Mutating a nanobody against a putative bacterial pre-16S rRNA nuclease

The target is a putative pre-16S rRNA nuclease from bacteria, or possibly one domain of it: MKYLGIDFGLKNLGLAIATTPLVEPLGQKKYQTETEAINYLLRVIKEQKIDGLVFGLPEGRLSGTVKAFAAKLNSLTRLPIFFQDETLSTYEAKAKLIQAHASQKKRRQDHCIAATLILQDYLDSINYV

The starting binder is a nanobody (VHH): QVQLQESGGGLVQAGGSLRLSCAASRSISSDPLLNWYRQPPGMQRELVATIDDDGYTDYADSVKGRFTISRDRARNTVYLQMNSLKPEDTGVYYCNAFFSEEGRRAWQDYWGQGTQVTVSS

In silico complex, binder last:
Amino acid sequence: MKYLGIDFGLKNLGLAIATTPLVEPLGQKKYQTETEAINYLLRVIKEQKIDGLVFGLPEGRLSGTVKAFAAKLNSLTRLPIFFQDETLSTYEAKAKLIQAHASQKKRRQDHCIAATLILQDYLDSINYV
Amino acid sequence: QVQLQESGGGLVQAGGSLRLSCAASRSISSDPLLNWYRQPPGMQRELVATIDDDGYTDYADSVKGRFTISRDRARNTVYLQMNSLKPEDTGVYYCNAFFSEEGRRAWQDYWGQGTQVTVSS
Repeated sequence: MKYLGIDFGLKNLGLAIATTPLVEPLGQKKYQTETEAINYLLRVIKEQKIDGLVFGLPEGRLSGTVKAFAAKLNSLTRLPIFFQDETLSTYEAKAKLIQAHASQKKRRQDHCIAATLILQDYLDSINYV
Repeated sequence: QVQLQESGGGLVQAGGSLRLSCAASRSISSDPLLNWYRQPPGMQRELVATIDDDGYTDYADSVKGRFTISRDRARNTVYLQMNSLKPEDTGVYYCNAFFSEEGRRAWQDYWGQGTQVTVSS
């Protein structure tokens, strides 16, 4: 089963992919509208032949926004949707990576690294091999 | 499988109000996304309102300020308060839950059968 990990932000998508237990960053997309984000993801899902979608689920008010977006994508693709709750330790790890990139000049892959962490945590939780 | 049953639809004059209810057959997991959709005559089903456990709500632009979604967790019920109704609000209203059943990891949609709302001019 080929998984796509998604770090869904208000203006940015980060993507990671796994065809093996090794998770790899795939890319990121800055977007202005929900339709733009959906169309981008539909293209990636088709091109990469994705079988399942893993969203990071932040705490608080953003969780509803992520769930609503995922529900729309599920209805359009009929792909299974999985959520990975972002724990405090996961959130702290993401913050450290963002900080490290800032100190070395901003890298274009900050969001896809976040997606990598999300997808790795999910796959570890299901003992993906 | 959870079952959803809508009630409270009917015929109402423009400017009037209705309150729709959606009762779930059992308690849904602690973190579902709960929705109202509607299907106007001859048109596609469209999202009307959304609510979750954390206070997130959202509304279609056409109903903002007139409709309010709410939840009574003790009764396993979600409501749609519809005020200042217009003829274009006419349609079949569907309750929907998006969540993962116990023992499953994947999230899925669960739909009610719908309740007719007719707003006469």

Residues are numbered sequentially along each chain, without an antibody numbering scheme. The site centres on a target helix running from Leu62 to Ser75 and the neighbouring strand, Ile81 to Phe83. A loop carrying Arg78 and Pro80 leads into the strand, and another helix contributes Ser125 and Ile126. The nanobody's CDR1 and CDR2 meet the early turns of the first helix. CDR3 lies along the strand, where binder Trp107 makes a main-chain hydrogen bond to the backbone of target Ile81.

All the structures and binding effects here come from computation, and none has been measured. Each variant is built on and compared with the template, meaning the best design so far.

Variant 1. Gln108Tyr replaces a CDR3 glutamine that has no persistent contact with the target. The modelled interaction gets weaker, and the starting design remains the template. The tyrosine cannot be placed reliably, so there are no contacts to explain the loss.

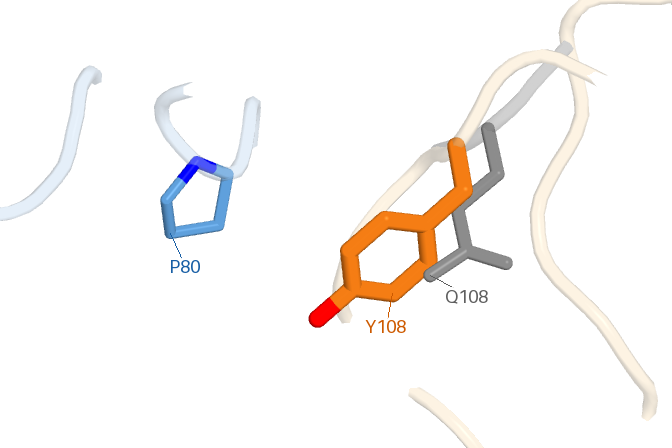
Gln108Tyr beside target Pro80, with the old side chain in gray, the new one in orange and the target in blue. These views use one predicted model apiece and draw its polar contacts as dashes; the text follows the consensus of the predictions, so the two can differ.

Variant 2. Phe98Ile alters a CDR3 residue that spans helix and strand, touching target Ala71, Asn74, Ile81 and Phe83. This weakens the modelled interaction and is dropped. The new pose is uncertain, but a shorter, branched side chain probably cannot fill that space as the flat ring does.

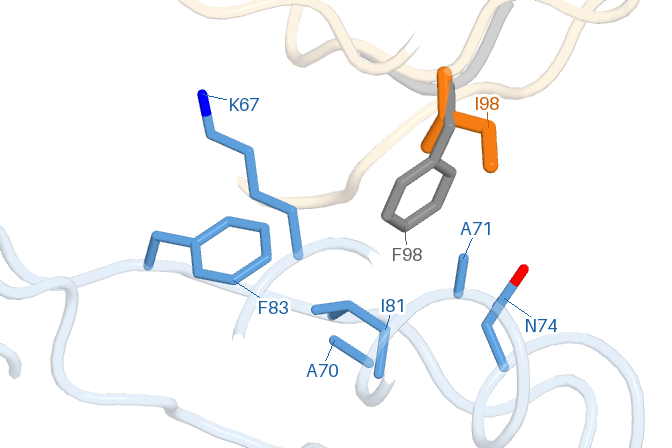
Phe98Ile, overlaid on the template's pose, among target Ala71, Asn74, Ile81 and Phe83.

Variant 3. Arg105Tyr exchanges the CDR3 arginine that lies against target Phe82 and Ile126. The result is a weaker modelled interaction, so arginine stays. No dependable pose emerges. Arginine's long, flexible stem may settle on these hydrophobic residues more easily than a rigid ring can.

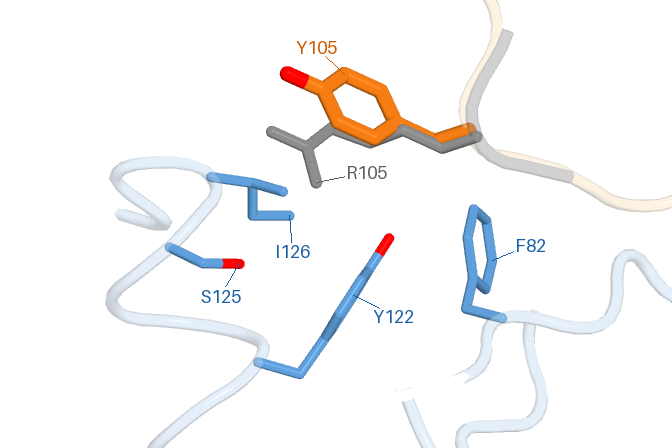
Arg105Tyr with target Phe82, Tyr122, Ser125 and Ile126.

Variant 4. Asp109Thr changes a CDR3 aspartate that only grazes target Asn74. The modelled interaction becomes much stronger, and this variant is the new template. Thr109 rests against target Ala71 and Asn74 and hydrogen-bonds to Asn74 through both backbone and side chain. Elsewhere, binder Phe98 gains target Lys67, while binder Asp54 loses its bond to target Ser63 and binder Tyr56 leaves target Gly64 and Thr65. A neutral polar group is probably easier to seat against this helix than a carboxylate, which is costly to strip of water.

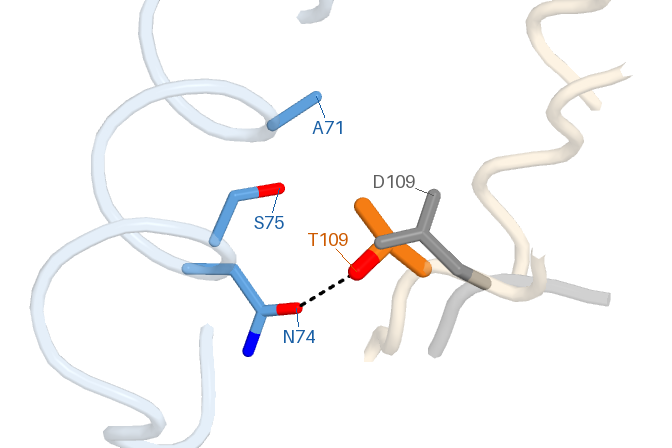
Asp109Thr facing target Ala71, Asn74 and Ser75.

Variant 5. Gln108Tyr is now made next to Thr109, in a template where the glutamine brushes target Asn74. This time the modelled interaction strengthens, and the mutation is kept. Tyr108 lies against target Pro80, although the salt bridge from binder Asp31 to target Lys67 is lost. Aromatic rings pair well with proline, which plausibly accounts for the gain. The same mutation did the opposite in variant 1, so Thr109 may hold the loop where the ring can make use of Pro80.

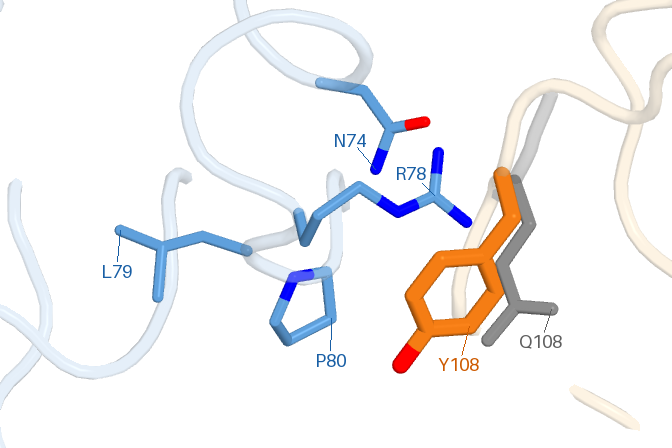
Gln108Tyr with target Asn74, Arg78, Leu79 and Pro80.

Variant 6. Phe98Tyr comes together with Arg105Lys. In the template, Phe98 touches target Lys67, Ala70, Ala71, Ile81 and Phe83, and Arg105 touches target Phe82 and Ile126. The modelled interaction is far weaker, and neither mutation is kept. Neither new side chain has a trustworthy position. A hydroxyl may be hard to bury in the largely nonpolar pocket, and lysine may cover less surface than arginine, but their effects cannot be separated.

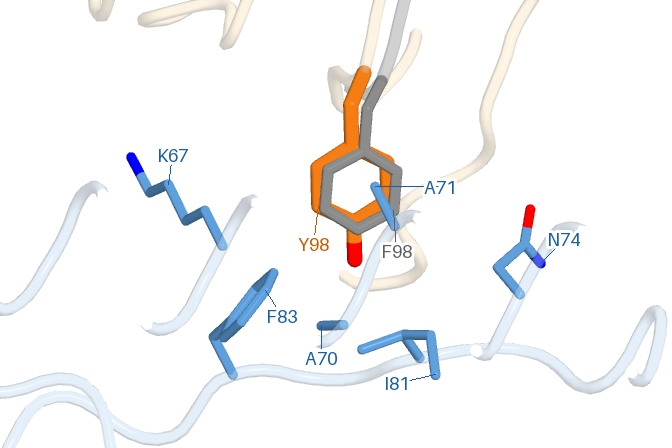
Phe98Tyr among target Lys67, Ala70, Ala71, Asn74, Ile81 and Phe83.

Variant 7. Phe98Tyr is paired with Tyr108Phe, adding a hydroxyl to the ring between the target's helix and strand and removing one from the ring on target Pro80. The pair greatly weakens the modelled interaction, leaving the template as it is. Again the pose is unresolved. Tyr98 is common to this variant and the previous one, which makes it a suspect, though neither tests it alone.

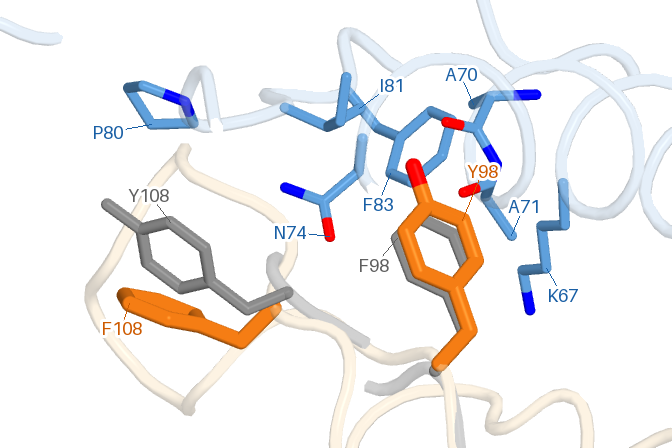
Phe98Tyr and Tyr108Phe, overlaid on the template's pose, with target Ala71, Asn74, Pro80, Ile81 and Phe83.

Variant 8. Ala106Gly and Tyr108Gln remove a methyl group that touches target Phe82 and the ring that touches target Pro80. A much weaker modelled interaction follows, and both are discarded. Gly106 only skims target Pro80, Ile81 and Phe82, Gln108 hydrogen-bonds to target Asn74, and binder Arg105 loses target Ile126. The new bond apparently cannot replace the lost nonpolar contact, and glycine may also loosen the loop.

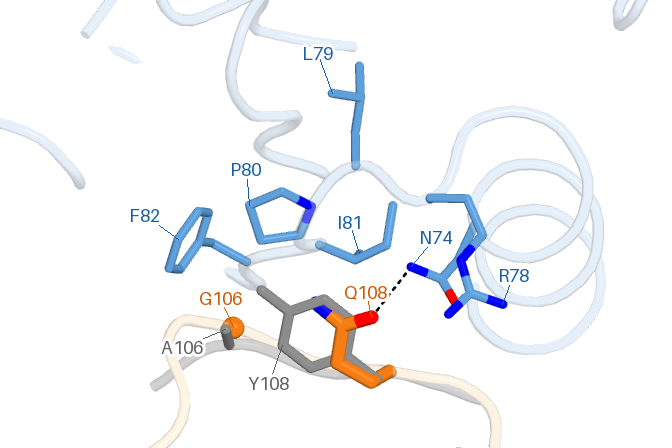
Ala106Gly and Tyr108Gln near target Asn74, Pro80, Ile81 and Phe82.

Variant 9. Arg105Pro is combined with Thr109Asp. Arg105 lies on target Phe82 and Ile126, while Thr109 in this template sits against target Ala71 and Asn74 and hydrogen-bonds to Asn74, Ser75 and Arg78. The modelled interaction weakens sharply, so the template stands. There is no reliable pose to inspect. Variant 4 suggests that restoring aspartate is costly, and proline could add to that by constraining the CDR3 backbone.

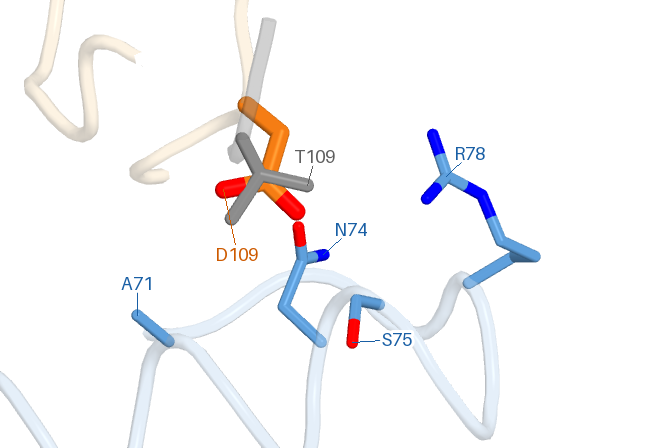
Thr109Asp with target Ala71, Asn74, Ser75 and Arg78.

Variant 10. Leu33Val shortens a CDR1 residue that touches target Ala68, and Asp52Ala trims a CDR2 residue that by now has no lasting target contact. Together they strengthen the modelled interaction, and both enter the template. Val33 contacts target Lys67 and Ala68, and Ala52 meets target Gly64. Binder Asp54 bonds to the Gly64 backbone and binder Tyr56 returns to target Gly64 and Thr65, while binder Thr109 gives up its bonds to target Ser75 and Arg78. Smaller side chains may let these loops approach the helix more closely, but neither mutation can be credited alone.

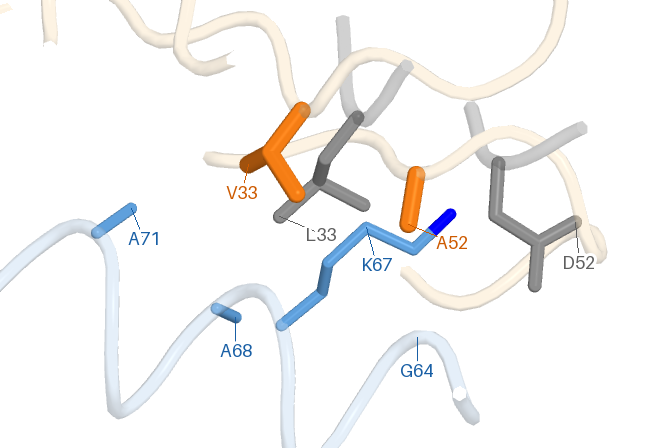
Leu33Val and Asp52Ala opposite target Gly64, Lys67, Ala68 and Ala71.

Variant 11. Arg104Ser replaces a CDR3 arginine that makes no consistent contact with the target. The modelled interaction gets stronger, and serine is carried forward. It has no consistent contact either, so the contacts do not explain the gain. An effect on loop shape or overall charge is possible.

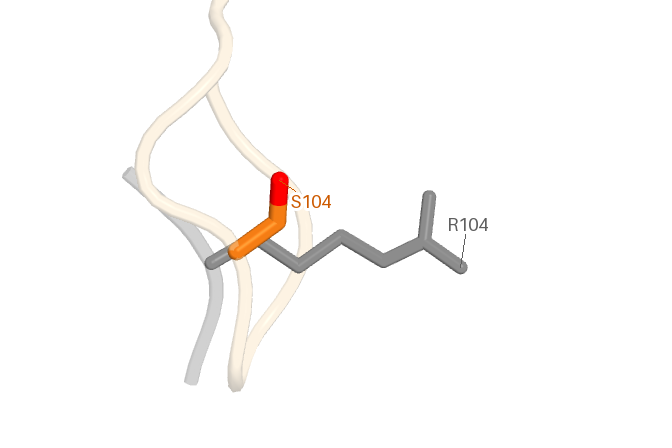
Arg104Ser, with no target residue near enough to be drawn.

Variant 12. Asp54Trp puts a large ring in place of the CDR2 aspartate that bonds to the backbone of target Gly64. The modelled interaction is essentially unchanged, and the template keeps aspartate. Trp54 reaches target Gly60 and Arg61, binder Asp53 bonds to target Ser63 and the Gly64 backbone, and binder Val33 gains target Ala71. Meanwhile, binder Thr109 loses its packing against target Ala71 and Asn74. Gains at one end of the helix may be offset at the other.

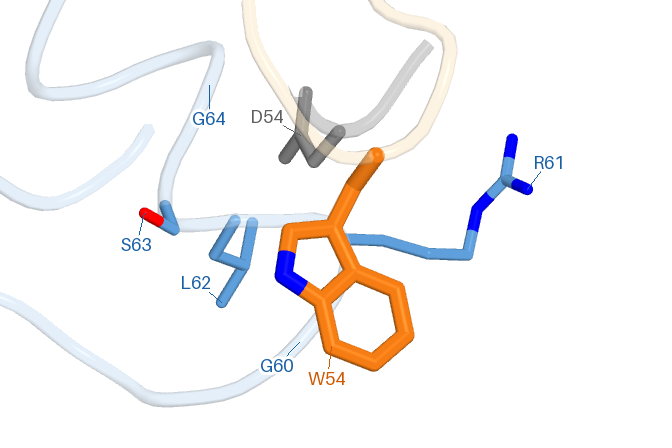
Asp54Trp alongside target Gly60, Arg61, Leu62, Ser63 and Gly64.

Variant 13. Thr109Asn swaps the threonine that rests on target Ala71 and Asn74 and hydrogen-bonds to the latter. The strength of the modelled interaction stays about the same, so threonine remains. Asn109 preserves the bonds to target Asn74 and trades the packing for a hydrogen bond to the backbone of target Ala71. Asparagine is close to aspartate in shape, which suggests that this position favors a neutral hydrogen-bond donor more than a particular shape.

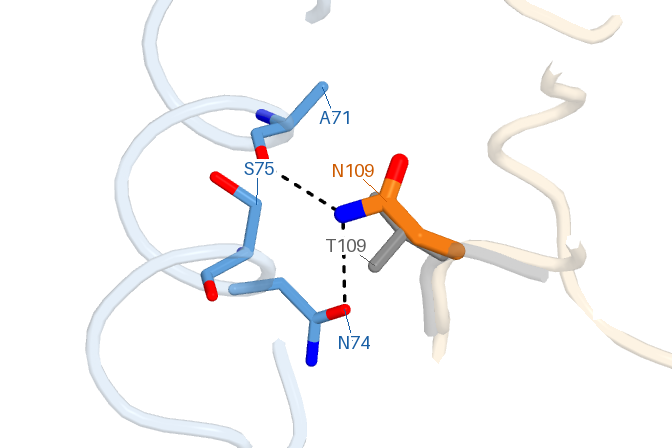
Thr109Asn beside target Ala71, Asn74 and Ser75.

Variant 14. Tyr108Gln, now on its own, takes the ring off target Pro80. The modelled interaction comes out weaker, and tyrosine is retained. Gln108 makes only glancing contact with target Asn74. Binder Thr109 loses target Ala71, though binder Val33 picks it up and binder Arg105 bonds to target Ser125. These additions seem not to compensate for the missing ring.

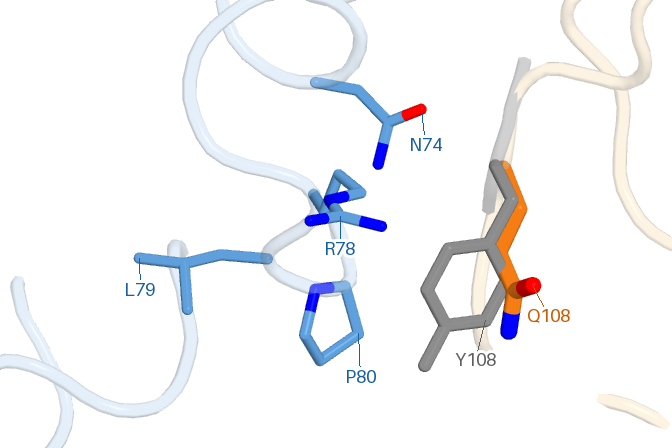
Tyr108Gln with target Asn74, Arg78, Leu79 and Pro80.

Variant 15. Tyr108Thr substitutes a short, branched side chain for the same ring on target Pro80. This too weakens the modelled interaction and is set aside. Thr108 scarcely reaches target Asn74, and binder Thr109 again loses target Ala71. Since both replacements have this effect, the tyrosine probably helps seat its neighbour as well as covering the proline.

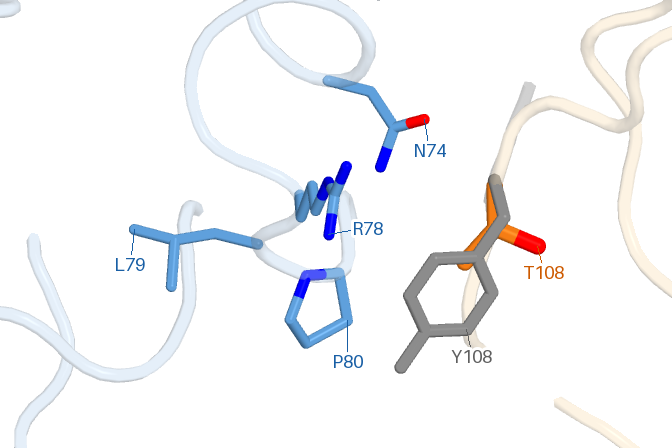
Tyr108Thr near target Asn74, Arg78, Leu79 and Pro80.

The best design overall is variant 11, which carries Leu33Val, Asp52Ala, Arg104Ser, Gln108Tyr and Asp109Thr. Its modelled interaction is far stronger than that of the starting nanobody, and its interface is predicted with confidence.

Its sequence is: QVQLQESGGGLVQAGGSLRLSCAASRSISSDPVLNWYRQPPGMQRELVATIADDGYTDYADSVKGRFTISRDRARNTVYLQMNSLKPEDTGVYYCNAFFSEEGSRAWYTYWGQGTQVTVSS

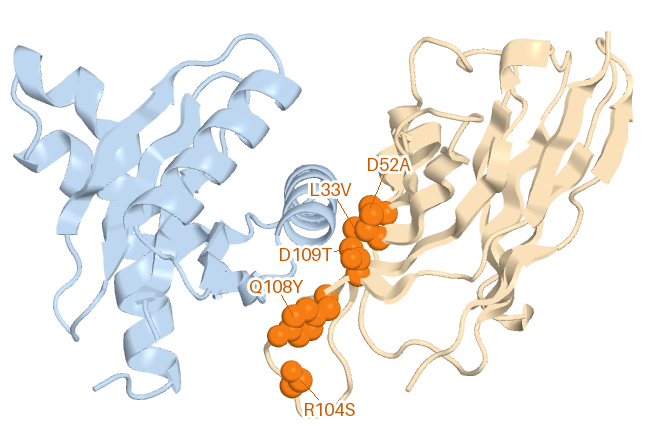
The final complex, with the target in pale blue, the binder in pale orange and the side chains that differ from the start as orange spheres.

The predictions favor a binder whose CDR3 covers both the target's helix and its strand. That means phenylalanine at binder position 98, filling the space between target Ala70, Ala71, Ile81 and Phe83, and binder Trp107 pairing its backbone with target Ile81, although this tryptophan is never varied. Binder Arg105 and Ala106 cover target Phe82, with the arginine extending to Ile126. Binder position 109 does best with a neutral polar residue, threonine or asparagine, bonded to target Asn74. With Thr109 present, position 108 favors tyrosine against target Pro80.

Near target Gly64 and Ala68, the predictions favor the small nonpolar binder pair Val33 and Ala52, with Tyr56 alongside. They accept aspartate or tryptophan at binder position 54 and prefer serine to arginine at 104, for no reason visible in the contacts. In the binder, they argue against aspartate at 109, isoleucine at 98, tyrosine at 105 and, once Thr109 is in place, glutamine or threonine at 108. Tyr98, Lys105, Pro105, Gly106 and Phe108 also call for caution, but each appears only in a double mutant, so its own predicted cost is unknown.